Designing a minibinder for an NlpE-like protein

The target is an NlpE-like protein from Flavobacteriaceae.

Target sequence: MKSKNIIQIVMVAFFMLTLSSFKNIQNAKTITAVFDGAEDYGYNFIFTNDDEDERTITFQNINNDVLKSFDLNSDALIGTKMKVTYTTEILVEEDEDGFEIETEASTITKLEKVK

Starting binder: SKRVVIDSQEYYEVFRKARKSMRLADVTKDKEVRKLLQEKIKALIKRMEEMIKELEALPNPDAPIVKYFRGETELILKEAEEHLKEMKAEQ

Here is the predicted structure of the unmutated complex.
């Protein structure tokens, strides 16, 4: 599975943040969303998109320091409105015939409670 | 034709809806709400069956990303099928 690659990507992203933090901060996104609980595949939040529809966004990873401050692995924070800062990595695989498969994986890098 | 995109967030949204519906069904005693949850779980099972067919129809169905989403969808589909069976047996 992809757990080793996720760890390496987090380490590289953190390193690049220290060297080029201005650029990396400009690429991070921030949304306001309500925590909806954790699953084995990620941490679920509910937000309202630009079309005023409520949607789920799921984050596959979370920085350890953020998780220590906000224990998303428990149910205690379900329903909490948060300002979520995250980065997204594009994962691409190519087969022998040159067909590519693309997907995204997102990592929470900062959380702040909002009232 | 050269690149296929799997929208991971659409998959995770279906997974979340399915598991939330199953967990709510476990604690709900109201017969009308339970019937609504049964219908929602049935609809999510149908959607997950469609998602599996879409993944199987890709030109590269053995790619690790495709196998990951197929495996996760099959797992939650099986959970939902078993849950629906249990809900019907408790009526």
């Amino acid at each position: 599975m992809k757990s080793k690659n996720i760890i390496q990507i987090v380490m590289v992203a953190f390193f690049m943040l220290t060297l080029s933090s201005f650029k990396n901060i400009q690429n991070a996104k921030t949304i306001t969303a309500v925590f909806d609980g954790a699953e084995d595949y990620g941490y679920n939040f509910i937000f309202t998109n630009d079309d005023e529809d409520e949607r789920t966004i799921t984050f596959q990873n979370i920085n350890n320091d953020v998780l220590k401050s906000f224990d998303l692995n428990s149910d205690a924070l379900i329903g909490t409105k948060m300002k979520v800062t995250y980065t997204t990595e594009i994962l691409v695989e190519e087969d022998e015939d040159g067909f590519e498969i693309e997907t995204e994986a997102s990592t929470i890098t900062k959380l702040e409670k909002v009232k | 034709s050269k690149r296929v995109v799997i929208d991971s967030q659409e998959y995770y949204e279906v997974f979340r809806k399915a598991r939330k519906s199953m967990r709510l069904a476990d604690v709900t005693k109201d017969k009308e709400v339970r019937k609504l949850l049964q219908e929602k779980i049935k609809a999510l099972i149908k959607r997950m069956e469609e998602m599996i067919k879409e993944l199987e129809a890709l030109p590269n169905p053995d790619a690790p990303i495709v196998k990951y989403f197929r495996g996760e969808t099959e797992l939650i589909l099986k959970e939902a099928e078993e849950h629906l069976k249990e809900m019907k047996a408790e009526q």

All structures and changes in binding here are predictions, not measurements.

The first variant is p.Ala63Ser + p.Pro64Lys + p.Val66Ala. The binder's loop residue Ala63 grazes target Glu93 and Ile101, while in helix 3 Pro64 rests against Glu93 and Val66 against Ile101. Predicted affinity rises, and this variant becomes the parent. Ser63 and Ala66 make only light contact, but Lys64 adds a backbone hydrogen bond to Glu93. Proline has no amide hydrogen to donate, so replacing it may help, though the three mutations share the credit.

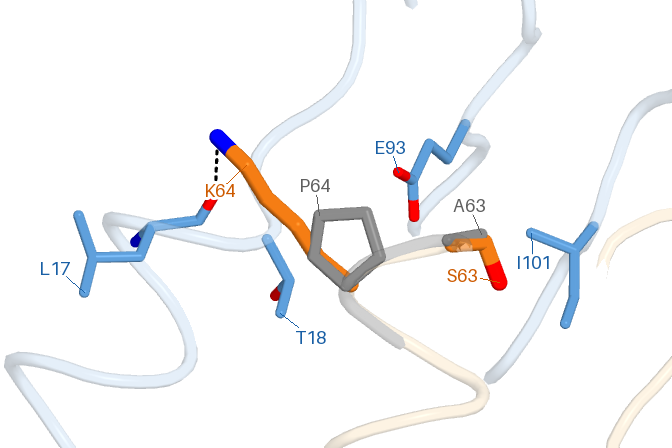
Mutations p.Pro64Lys and p.Ala63Ser near target Glu93 and Ile101, with the old binder overlaid on the new pose, old side chains gray, new ones orange and target residues blue. Each close-up shows one of several predicted models, with close polar atoms joined by dashes; a bond that most other predictions lack is treated as absent in the text.

Next comes p.Arg3Asn + p.Pro59Ile + p.Lys64Val. Arg3, in the binder's strand, forms salt bridges with target Glu100 and Glu102, Pro59 lies against Phe99, and Lys64 holds Glu93. Computed binding goes down sharply. Asn3 hydrogen-bonds to Glu102 without the salt bridges, Ile59 shifts to Ile101, and Val64 keeps the backbone bond. Removing positive charge beside this acidic surface is a plausible cause.

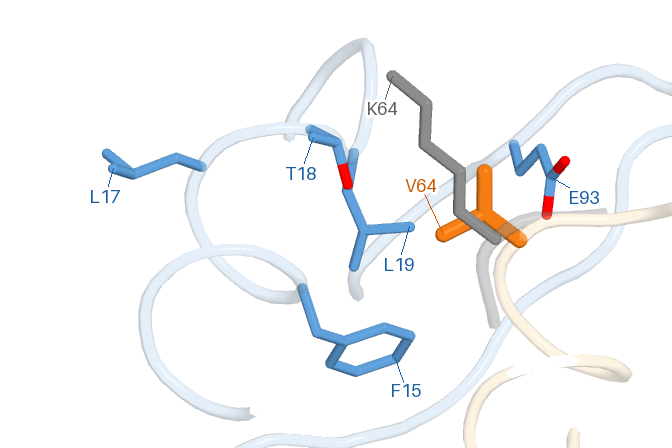
Mutation p.Lys64Val near target Phe15 and Glu93.

In p.Gln91Glu, the mutation falls on the binder's last residue, which has no lasting target contact. Predicted affinity is essentially unchanged. Glu91 also stays clear, so its charge probably matters little.

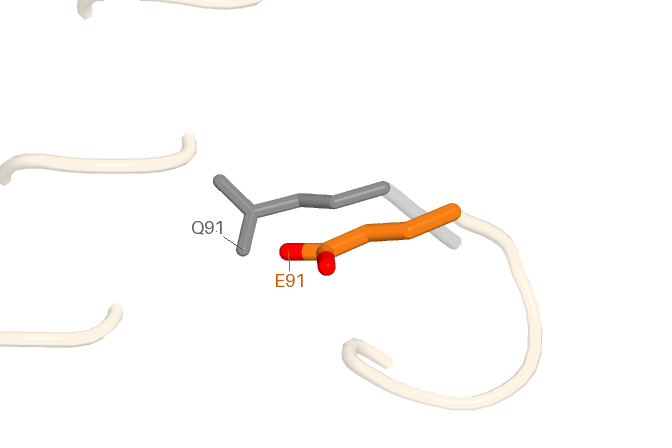
Mutation p.Gln91Glu, with no target residue near enough to draw.

Variant p.Ile6Leu alters a strand residue that touches target Ile101 and hydrogen-bonds through its backbone to Glu102 and Thr103. Computed binding holds steady. Leucine keeps all these contacts, as suits a strand pairing that relies on main-chain atoms.

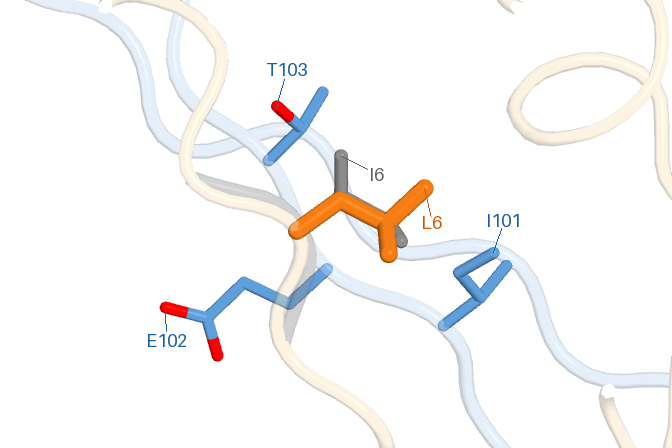
Mutation p.Ile6Leu beside target Ile101, Glu102 and Thr103.

Now consider p.Tyr12Pro + p.Glu13Met + p.Ile65Phe. In helix 1, Tyr12 lies against target Tyr41, Thr58 and Gln60, and Glu13 pairs with Arg55, while Ile65 in helix 3 contacts Glu93, Ile101 and Thr103. This is a much poorer predicted binder. Phe65 reaches further, to Leu91 and Val92, but Pro12 loses Gln60 and Met13 loses the salt bridge. Proline may also distort the helix, and these effects cannot be separated.

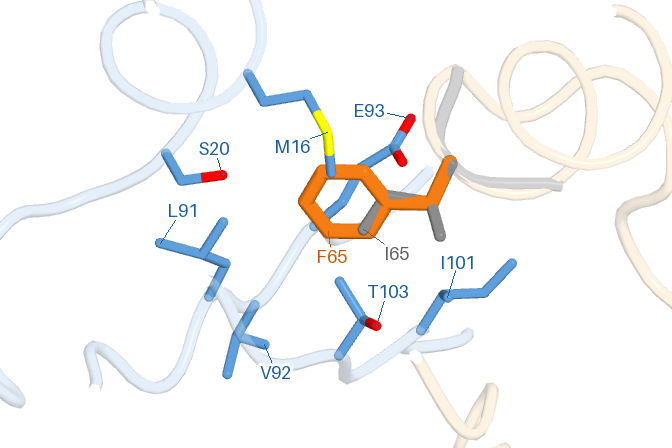
Mutation p.Ile65Phe among target Leu91, Val92, Glu93, Ile101 and Thr103.

In p.Val5Ile + p.Ser8Lys + p.Ala66Arg, the original Val5 and Ala66 just brush target Glu102 and Ile101, respectively, and Ser8 hydrogen-bonds to the backbone of Glu104. The variant is predicted to bind more weakly. Ile5 sits more fully against Glu102, Arg66 gains nothing, and Lys8 trades the bond to Glu104 for bonds to Gln60 and Ser106. Serine's short reach to the backbone may be worth more than a flexible lysine's contacts.

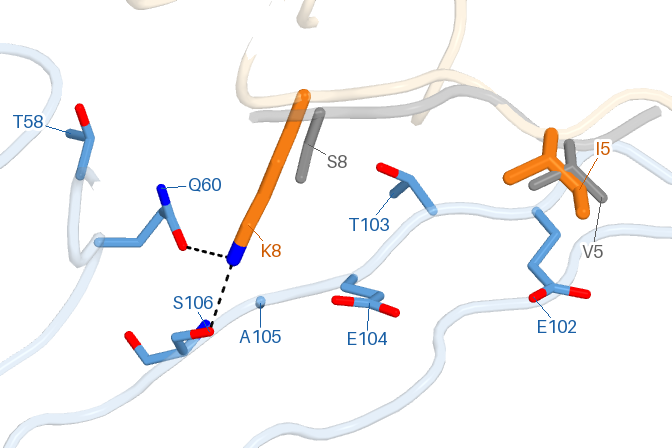
Mutations p.Ser8Lys and p.Val5Ile near target Gln60, Glu102, Glu104 and Ser106.

Variant p.Glu81Arg reverses a charge in helix 3, at a residue with no steady target contact. It is a better predicted binder and becomes the parent. Arg81 makes no steady contact either. Elsewhere, binder Tyr12 gains a hydrogen bond to target Gln60, while binder Arg3 loses its salt bridge to Glu100. The contacts do not explain the gain, though a more positive binder may suit this acidic site.

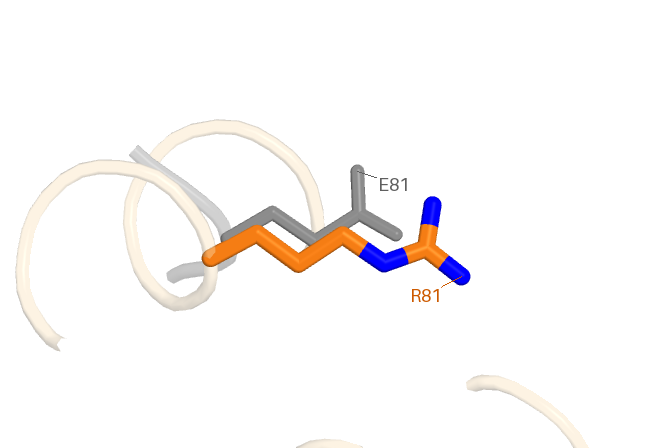
Mutation p.Glu81Arg, with no target residue near enough to draw.

The next set is p.Gln9Asn + p.Arg16Gln + p.Ile76Trp. In helix 1, Gln9 touches target Ile57 and Thr58, and Arg16 forms a salt bridge with Asp36 while contacting Tyr41, Asn44, Ile46 and Thr56. Ile76, in helix 3, leans on Tyr41. Predicted affinity falls. Asn9 keeps its hydrogen bond to the Thr58 backbone but packs less, and Trp76 extends to Glu39. Gln16 hydrogen-bonds to Asp36, Tyr41 and Asn44, yet lacks arginine's charge and reach, which may account for part of the loss.

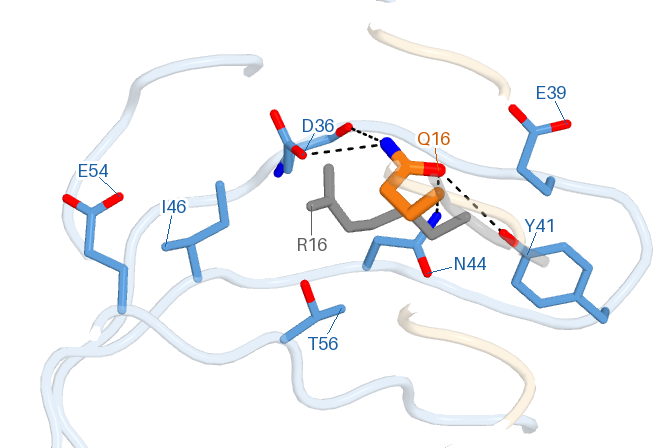
Mutation p.Arg16Gln near target Asp36, Tyr41, Asn44, Ile46 and Thr56.

With p.Glu13Thr, the mutation replaces a helix 1 residue that lies along target Arg55 and Thr56 and forms a salt bridge with the arginine. It is predicted to weaken binding greatly. Thr13 only skims Thr56, and binder Val5, Ile6 and Gln9 also lose contacts. Together with the earlier methionine, this suggests that the position needs an acidic side chain able to reach Arg55.

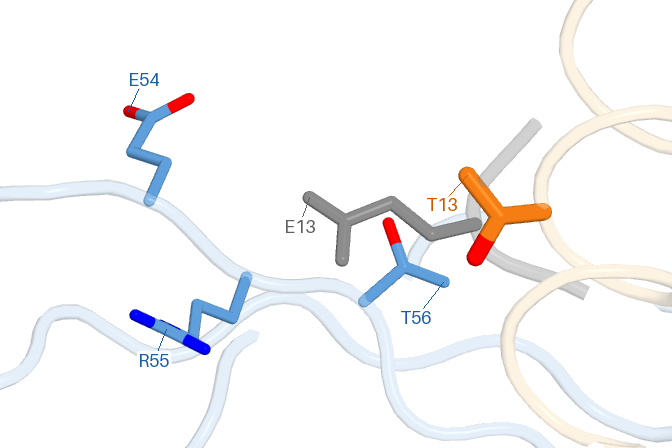
Mutation p.Glu13Thr beside target Glu54, Arg55 and Thr56.

Variant p.Ser63Ala restores the starting residue where serine lightly touches target Glu93 and Ile101. Predicted affinity stays about level. Alanine makes the same faint contacts, so the first variant's gain probably comes from position 64, position 66 or both. The parent keeps Ser63.

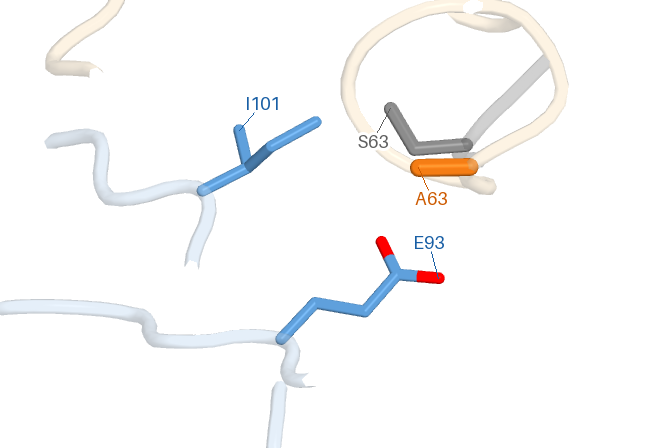
Mutation p.Ser63Ala near target Glu93 and Ile101.

In p.Arg3Lys, the outgoing arginine rests on target Glu100 and Glu102, with a salt bridge to the latter. Computed binding hardly moves. Lysine preserves both packing and salt bridge, suggesting that either long, positive side chain serves.

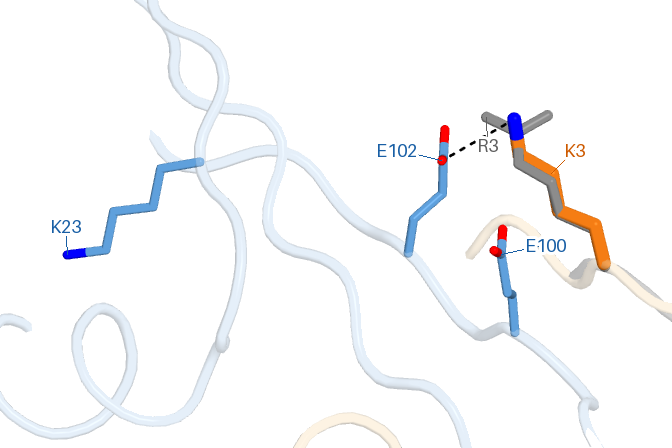
Mutation p.Arg3Lys beside target Glu100 and Glu102.

Variant p.Leu58Ile changes a loop residue at the fringe of target Ile101. It is predicted to bind about as tightly as the parent. Isoleucine is equally peripheral, which probably makes the difference in branching unimportant.

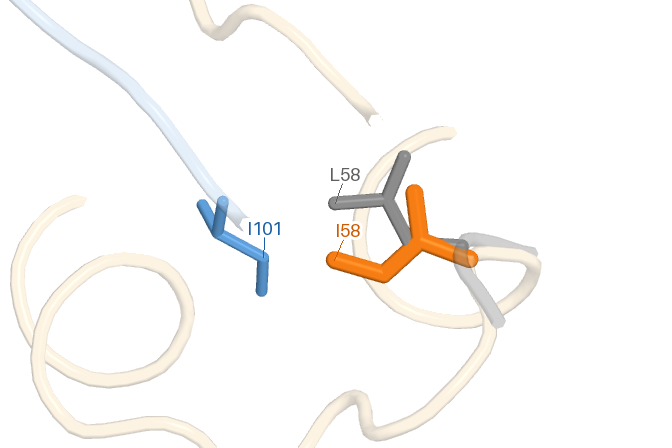
Mutation p.Leu58Ile near target Ile101.

Next, p.Lys64His replaces the lysine that sits against target Glu93 and bonds to it through the backbone. Predicted affinity is much the same. His64 retains both contacts and adds another hydrogen bond to Glu93. The backbone bond may therefore matter more here than a full positive charge.

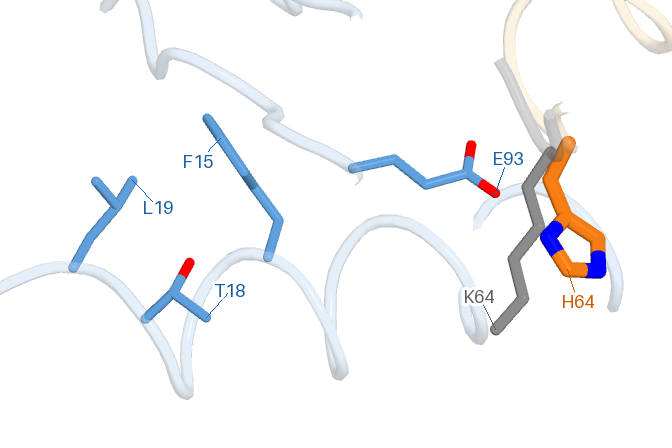
Mutation p.Lys64His near target Phe15 and Glu93.

In p.Phe15Trp, the binder's Phe15, in helix 1, starts out against target Tyr41. Computed binding drops steeply. The complex can no longer be modelled reliably, so there are no new contacts to interpret. The larger ring may simply not fit.

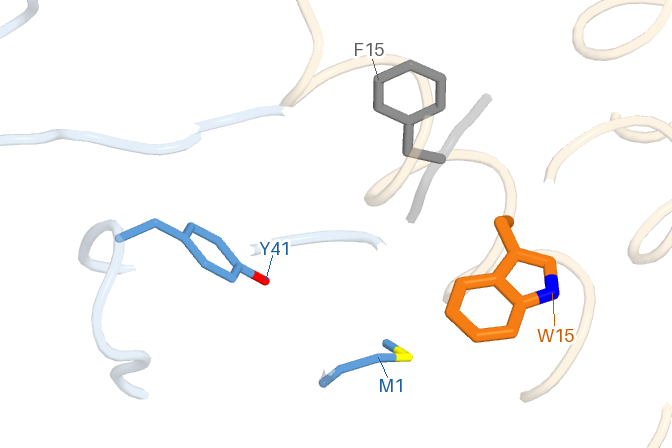
Mutation p.Phe15Trp near target Met1 and Tyr41.

Variant p.Phe69Tyr adds a hydroxyl to a helix 3 ring that lies on target Thr103. The mutation is predicted to leave binding about the same. Tyr69 keeps the packing and hydrogen-bonds to Thr103, a bond that may do little more than replace one to water.

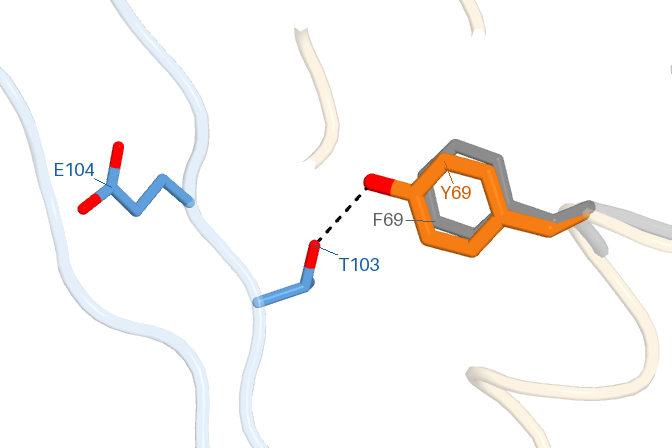
Mutation p.Phe69Tyr beside target Thr103 and Glu104.

In p.Phe15Trp + p.Pro59Leu + p.Glu72Pro, binder Phe15 and Pro59 begin against target Tyr41 and Phe99, respectively, and Glu72 sits near the like-charged Asp40. The variant is predicted to bind far more weakly. Again no reliable placement emerges. Trp15 alone is enough for such a loss, so the other mutations cannot be judged, though proline risks bending helix 3.

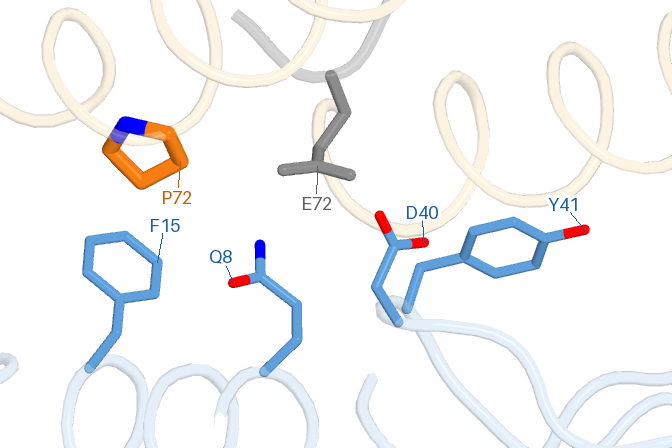
Mutation p.Glu72Pro near target Asp40 and Tyr41, with the variant overlaid on the parent's pose.

The best design carries p.Ala63Ser + p.Pro64Lys + p.Val66Ala + p.Glu81Arg. It is a better predicted binder than the start, and its interface is modelled with confidence.

Final binder: SKRVVIDSQEYYEVFRKARKSMRLADVTKDKEVRKLLQEKIKALIKRMEEMIKELEALPNPDSKIAKYFRGETELILKEAREHLKEMKAEQ

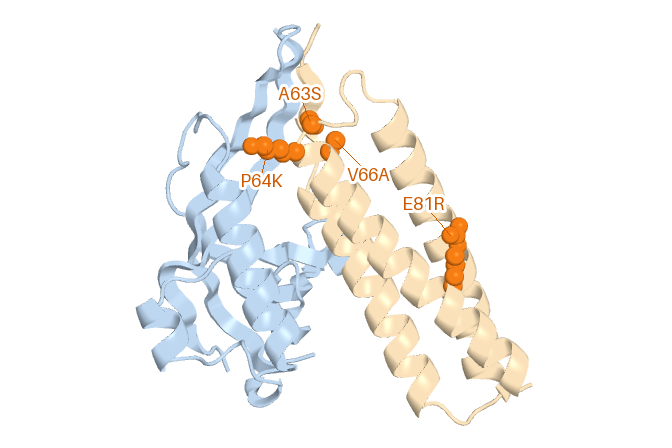
The final complex, with the target pale blue, the binder pale orange and side chains that differ from the start as orange spheres.

The predictions favor a binder whose strand pairs through its backbone with target Glu100 to Thr103, with arginine or lysine at binder position 3 and isoleucine or leucine at 6. In helix 1, the clearest needs are Glu13 opposite target Arg55 and Phe15 against target Tyr41. Binder Ser8, Gln9, Tyr12 and Arg16 also seem worth keeping, although each is changed only in combination. Binder Arg19, Lys20 and Arg23, never varied, join Arg16 in pairing with the target's acidic patch of Asp36, Glu39 and Asp40.

In helix 3, the predictions favor lysine or histidine at position 64, with the backbone free to bond to target Glu93, and accept phenylalanine or tyrosine at 69 over target Thr103. They also prefer arginine to glutamate at 81, away from the interface. They argue against losing the acid at 13 or enlarging the ring at 15, and less firmly against removing the positive charges at 3 and 16 or putting proline inside a helix.